The starting design was an antibody Fv against human calcium homeostasis endoplasmic reticulum protein (CHERP), and it sat across a mostly helical surface. All structures and binding effects described here came from prediction, and none was measured.

Target sequence: ETQLDMNEFDNLLQPIIDTCTKDAISAGKNWMFSNAKSPPHCELMAGHLRNRITADGAHFELRLHLIYLINDVLHHCQRKQARELLAALQKVVVPIYCTSFLAVEEDKQQKIARLLQLWEKNGYFDDSIIQQLQSPALGLG

Starting design: VH: EVQLVQSGAEVKKPGESLRISCKGSGYTFTSYYMHWVRQAPGQGLEWMGGINPSGGSTGYNQKFKGRVTISADKSISTAYLQWSSLKASDTAMYYCARDFWSGYEDYFDYWGQGTLVTVSS VL: AIQLTQSPSSLSASVGDRVTITCSATESVNYMHWYLQKPGQSPQLLIYDTSNRATGVPDRFSGSGSGTDFTLKISRVEAEDVGVYYCQQYDDYPLTFGQGTKVEIK

The two are predicted to dock like this:
Amino acid sequence: ETQLDMNEFDNLLQPIIDTCTKDAISAGKNWMFSNAKSPPHCELMAGHLRNRITADGAHFELRLHLIYLINDVLHHCQRKQARELLAALQKVVVPIYCTSFLAVEEDKQQKIARLLQLWEKNGYFDDSIIQQLQSPALGLG
Amino acid sequence: EVQLVQSGAEVKKPGESLRISCKGSGYTFTSYYMHWVRQAPGQGLEWMGGINPSGGSTGYNQKFKGRVTISADKSISTAYLQWSSLKASDTAMYYCARDFWSGYEDYFDYWGQGTLVTVSS
Amino acid sequence: AIQLTQSPSSLSASVGDRVTITCSATESVNYMHWYLQKPGQSPQLLIYDTSNRATGVPDRFSGSGSGTDFTLKISRVEAEDVGVYYCQQYDDYPLTFGQGTKVEIK
């Protein structure tokens, strides 16, 4: 059976949520790569991030900071050719982005949208996913 | 106002030790990485390494690893670059630079005035 | 390590000229930053994230590019633009700078 220490994961996520330092991001990313042992492991980690980010009442800083973690993981997946972890994140990015984007006003939306510009440029996602991210209300619909 | 003020110019002989400093003010010192950048006479910029002042963790360019030590004293908001044994090839201008973390990228937003180190017989 | 090669290595321009500096990377990079080191001064941030001007940088400076090829342009150069321009990547360690482009104004 696929198992991960989600308490350990949450302990690494909390400093990212609170302060979002480079060290905190790196520790979370390294943990995810160390535990990317199979497609089901990758899907559990990605699903956990989706659940935390899309939870009712999640604060914007939590959402933004965990999206910054996802951004760093996407970058390293591309450089390391970590296809399984990339695929797992591709499955959850639409609800993550669209929920976070729609929850805030224009100033905070621009912070999130800047990441979409980068994701588009780097080719992390196919055209179908990008179209959903570019039209957030439709992406949730 | 953010300022990075470095220690004064040094004239040394090969084999001597040296520590130069970079004091940060106008911001929370422990919230930003600090980097050291070398510029040999008439040459370009070369990254030497950096430090997270909060916990003291360091990263080095392999070219300089074992040749220099980067450290910080957060109680006085100061980063250091230190040699145990200087060589003539260490003659250069040395800059400290503050690392701005935007959430997904880093760049050096403030630089110190530089410390000229001359190592000659 | 990701190597950055700038072109040209030096140039001489008249006030009002258009100046173009290129930076080629040995690997694809997401973020290219540009610094200006005026004579006798420390480097200063000019452009971050490929195309964003740092605070106080005039709009005659622009940056562009993606992948391995990046460009810094000065639309109409002024006497104060003299110095050495450096591109820099922070995509992967070790951090690297281009070798520099010396701009002289005449």

Numbering is sequential along each chain, with antibody residues marked heavy or light. Heavy Tyr33, Asp99, Trp101 and Asp106 surrounded target Lys22, while heavy Tyr104 lay against target Tyr68, Arg114 and Leu115. Light Glu27 and Asp91 formed salt bridges with target Arg79, and light Asp49 with target Arg114. Each design was made from the best one so far, called the reference, and compared with it.

Design 1 combined heavy G103Y with light Y90E, and predicted affinity decreased sharply. The glycine had just grazed target Tyr68, and light Tyr90 had hydrogen-bonded to target Lys22. No reliable pose emerged. A large ring replacing glycine may have crowded or reshaped CDR-H3, but neither mutation was tested alone.

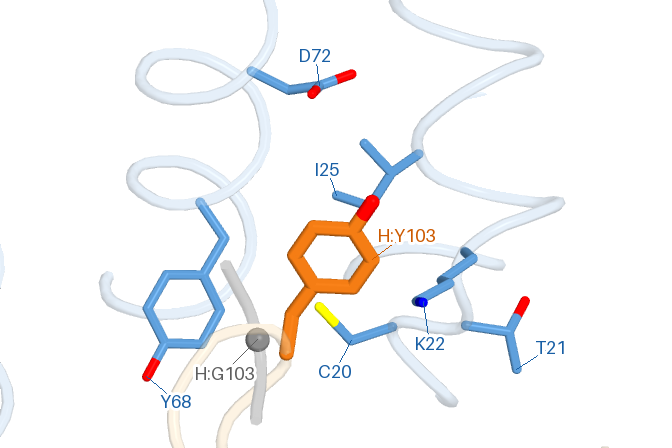
Heavy G103Y with target Cys20, Thr21, Lys22, Ile25, Tyr68 and Asp72, showing the old side chain in gray, the new in orange and the target in blue. Here and below, any dashes link polar atoms that lie close in one sampled model; the text follows the consensus of the predictions, so the two can differ.

Design 2, heavy S57K with light D91S, brought a large decrease in predicted affinity. Heavy Ser57 had made no lasting contact, whereas light Asp91 had paired with target Arg79. Both mutations made the antibody more positive, plausibly a poor match for a site rich in lysine and arginine, though the new pose was too uncertain to tell.

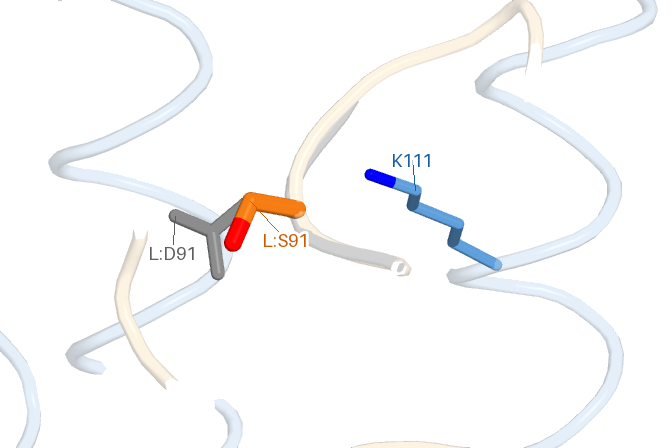
Light D91S and target Lys111, with the old binder overlaid on the new pose.

With heavy Y33W and light T50A in design 3, predicted affinity increased greatly. The tyrosine had packed against target Lys22 and hydrogen-bonded to Asp23, yet the tryptophan only brushed them. Light position 50 had no steady contact before or after. Elsewhere, heavy Tyr104 gained packing with target Leu118, and light Asn30 traded contacts with target Leu118 and Asn122 for new ones with His75 and Gln78. These shifts did not clearly explain the gain. This design became the reference.

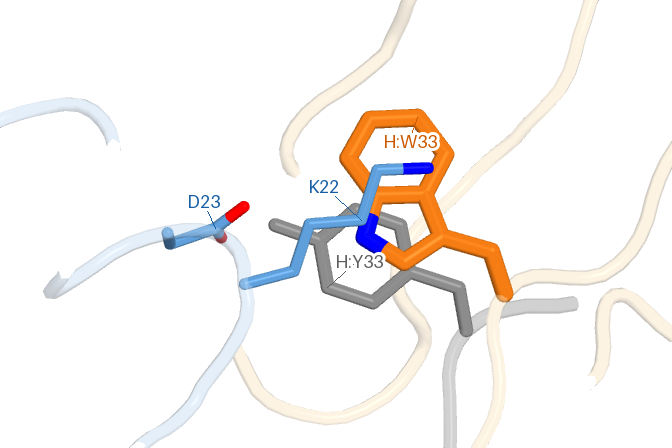
Heavy Y33W beside target Lys22 and Asp23.

Design 4 introduced heavy W101D and G103V, and predicted affinity decreased steeply. Heavy Trp101 had covered target Cys20, Thr21, Lys22 and Ile25, packing that a small, charged aspartate probably could not replace. Valine may also have restricted the loop where glycine had skimmed target Tyr68. The complex could not be modelled with confidence.

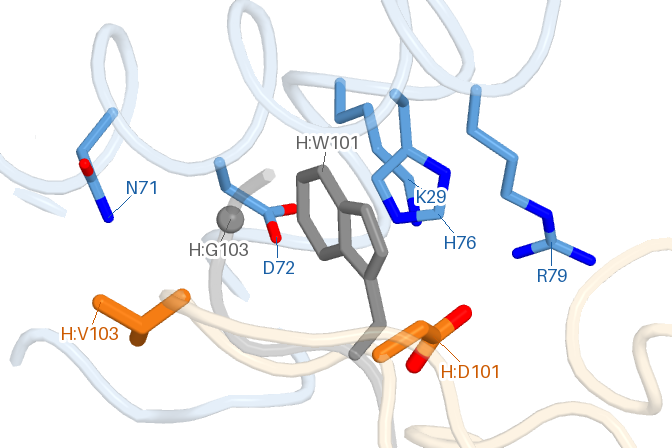
Heavy W101D and G103V with target Lys29, Asn71, Asp72, His76 and Arg79, the old binder overlaid on the new pose.

Heavy D106R, light Y31Q and light D49W greatly decreased predicted affinity in design 5. Heavy Asp106 had formed a salt bridge with target Lys22, and light Asp49 with target Arg114 and Lys121. Light Tyr31 had contacted target Asn71, His75 and Leu118. Without a dependable pose, lost charge pairing and repulsion from the new arginine remained only plausible causes.

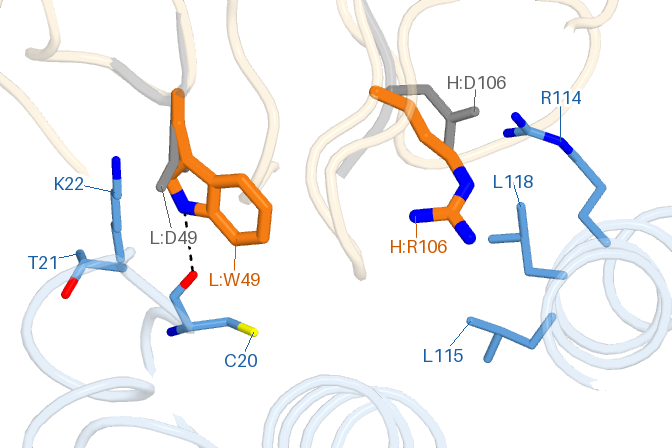
Light D49W and heavy D106R with target Cys20, Thr21, Lys22, Arg114, Leu115 and Leu118, the old binder overlaid on the new pose.

Design 6 joined the reversion heavy W33Y to light S28D, M32L and Y90W, for a slight increase in predicted affinity. Heavy Tyr33 recovered its packing against target Lys22 and its hydroxyl's hydrogen bond to Asp23. That may have offset the lysine's loss of a hydrogen bond with light Tyr90 and of packing with heavy Asp106. Light Asp28, like the serine, only grazed target Arg79, and light Leu32 and Trp90 made no stable contact. All four mutations were carried forward.

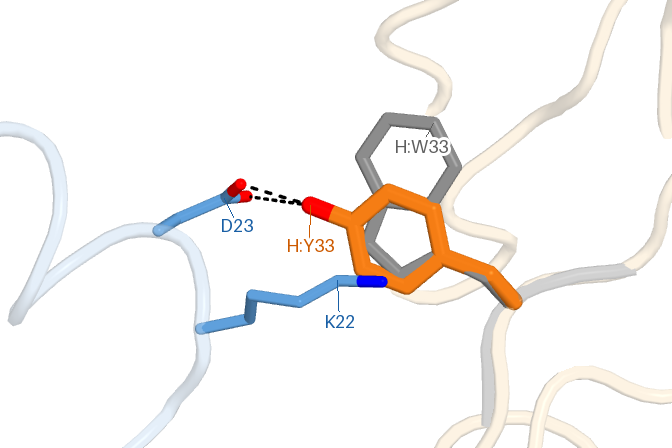
Heavy W33Y beside target Lys22 and Asp23.

In design 7, heavy D106Y with light D28S and L32M left predicted affinity about the same. Heavy Tyr106 replaced the salt bridge to target Lys22 with packing against that lysine and a hydrogen bond to target Asp72, perhaps an even exchange. The two light positions still had little or no contact. The reference stayed in place.

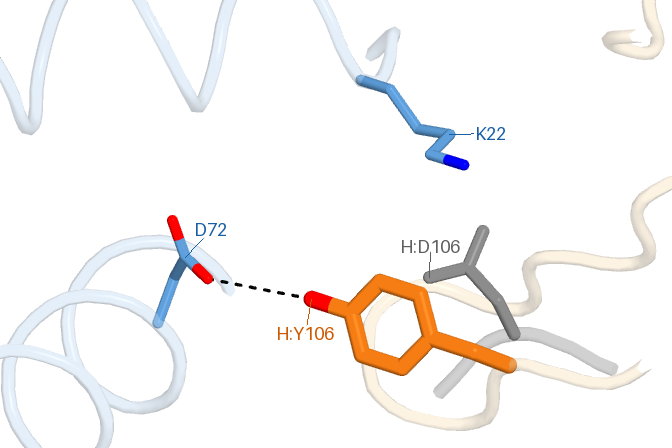
Heavy D106Y with target Lys22 and Asp72.

Design 8 carried heavy S57Y and light Y31T, and predicted affinity hardly moved. Heavy position 57 only brushed target Asp23 with either side chain. Light Thr31 lost the tyrosine's hydrogen bond to target Asn71 and its packing against His75 and Leu118. Those contacts may have been dispensable, or balanced by gains elsewhere. Neither mutation was kept.

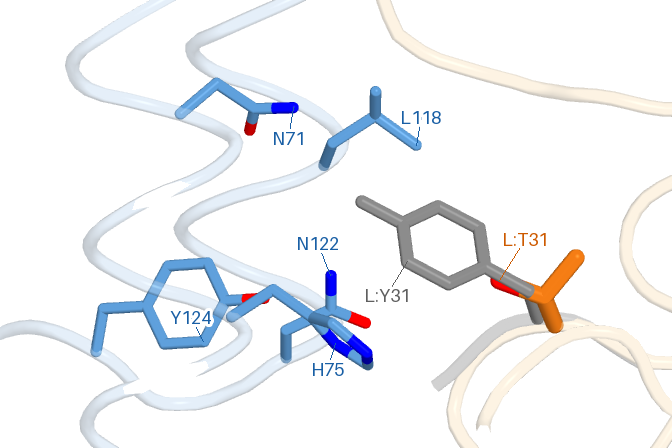
Light Y31T with target Asn71, His75, Leu118, Asn122 and Tyr124.

For design 9, with heavy Y33Q, heavy Y104Q and light D92Y, predicted affinity decreased sharply. In the reference, heavy Tyr33 had held target Lys22 and Asp23, heavy Tyr104 had rested on target Tyr68, Arg114, Leu115 and Leu118, and light Asp92 had paired with target Arg79. No trustworthy pose was found. Removing two rings and an acid probably weakened several parts of the interface together.

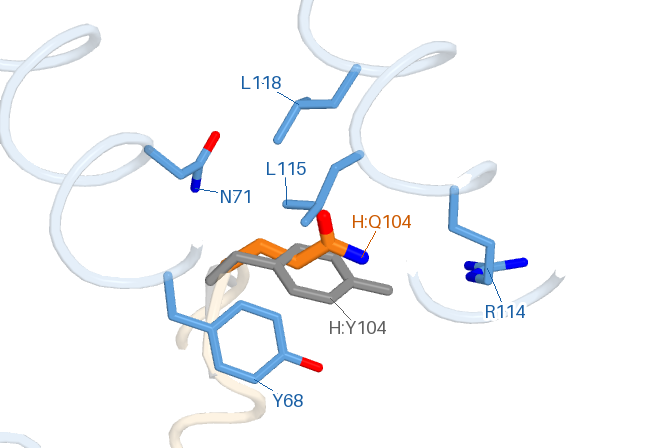
Heavy Y104Q with target Tyr68, Asn71, Arg114, Leu115 and Leu118.

Design 10 combined heavy D106E with light D28Q and L32M, and predicted affinity increased. Heavy Glu106, one methylene longer than aspartate, kept the salt bridge to target Lys22 and also packed against it. Where light Asp28 had only skimmed target Arg79, glutamine hydrogen-bonded to target Gln78 and the backbone of Asn122. Light position 32 still made no steady contact. Extra reach at the other two positions probably helped, and this design became the reference.

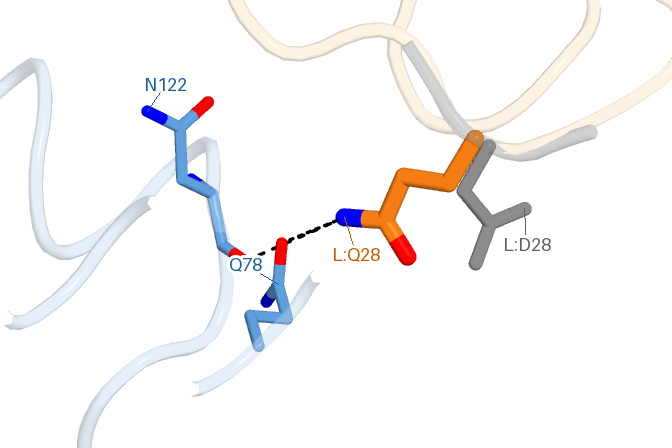
Light D28Q with target Gln78 and Asn122.

Light Q28S and V29I, in design 11, slightly decreased predicted affinity. The short serine lost both of the glutamine's hydrogen bonds and merely grazed target Arg79, while neither valine nor isoleucine engaged the target. This suggested a modest contribution from light Gln28, although an indirect effect of the isoleucine could not be excluded.

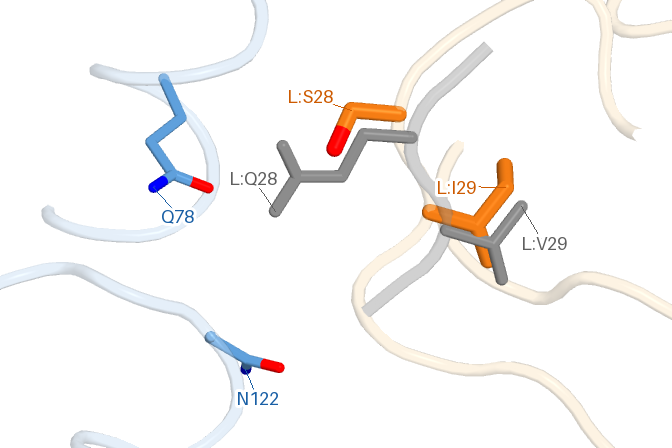
Light Q28S and V29I with target Gln78 and Asn122.

Design 12 tested light D91H alone, with essentially no change in predicted affinity. Histidine preserved the packing against target His75 and the hydrogen bond to it, which came from the antibody backbone and so needed no particular side chain. It added packing against target Arg79, while light Glu27 lost its salt bridge to that arginine. The reference kept its aspartate.

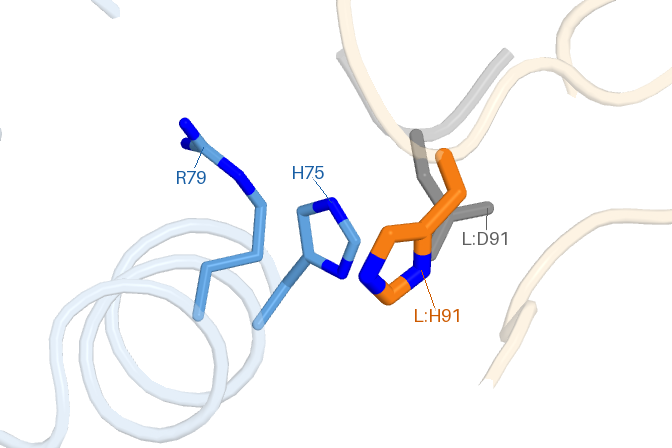
Light D91H beside target His75 and Arg79.

In design 13, heavy W101S and Y104S with light Q28S produced a large decrease in predicted affinity. The two rings had covered the target patches around Lys22 and Leu115, and the glutamine had bonded to target Gln78 and Asn122. The new pose was uncertain. Since light Q28S had accompanied only a slight decrease in design 11, losing the aromatic packing was the likelier cause.

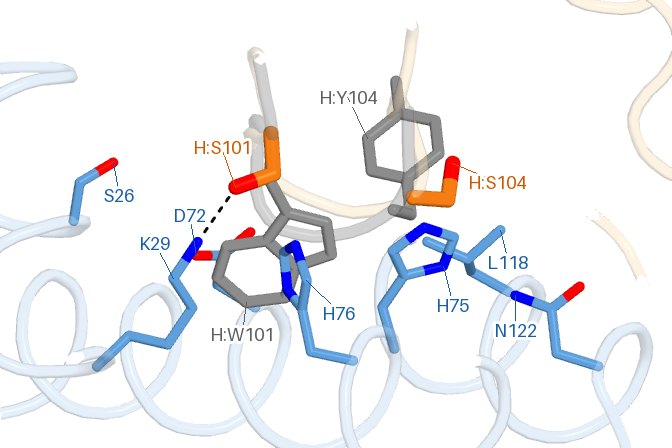
Heavy Y104S and W101S with target Ser26, Lys29, Asp72, His75, His76, Leu118 and Asn122, the old binder overlaid on the new pose.

Design 14 made the single mutation light Y31Q, and predicted affinity held roughly level. Glutamine retained none of the tyrosine's contacts with target Asn71, His75 and Leu118. Meanwhile, target Arg114 gained packing from heavy Tyr104 and a salt bridge from light Asp49, possibly compensating. As in design 8, the ring appeared replaceable, but the mutation was not adopted.

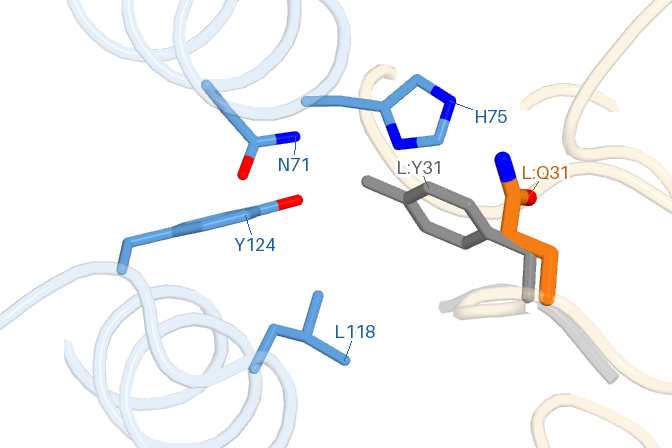
Light Y31Q with target Asn71, His75, Leu118 and Tyr124.

The best overall was design 10, with a confidently modelled interface and a large increase in predicted affinity over the start. Its net mutations were heavy D106E and light S28Q, T50A and Y90W.

Final design: VH: EVQLVQSGAEVKKPGESLRISCKGSGYTFTSYYMHWVRQAPGQGLEWMGGINPSGGSTGYNQKFKGRVTISADKSISTAYLQWSSLKASDTAMYYCARDFWSGYEEYFDYWGQGTLVTVSS VL: AIQLTQSPSSLSASVGDRVTITCSATEQVNYMHWYLQKPGQSPQLLIYDASNRATGVPDRFSGSGSGTDFTLKISRVEAEDVGVYYCQQWDDYPLTFGQGTKVEIK

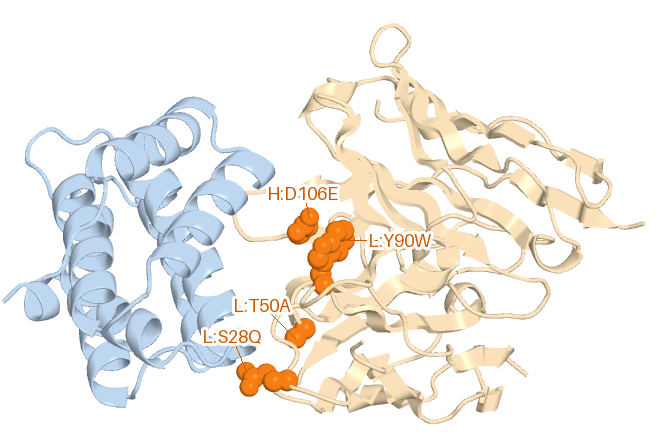
The final complex, with the target pale blue, the binder pale orange and side chains that differ from the start as orange spheres.

The predictions favored large aromatics at heavy 101 and 104, covering target Cys20, Thr21, Lys22 and Ile25 in one patch and Tyr68, Leu115 and Leu118 in the other. They also favored acids facing the target's basic residues: heavy Asp99 and Glu106 at Lys22, heavy Glu105 at Arg114, and light Glu27 and Asp92 at Arg79. The preferred designs kept an aromatic at heavy 33, and the best used amides at light 28 and 30 to hydrogen-bond around target Gln78. Light 31 and 91 tolerated some substitution. The changes to avoid, all seen only in combinations, were stripping the CDR-H3 rings, enlarging heavy Gly103, and removing acids while adding positive charge.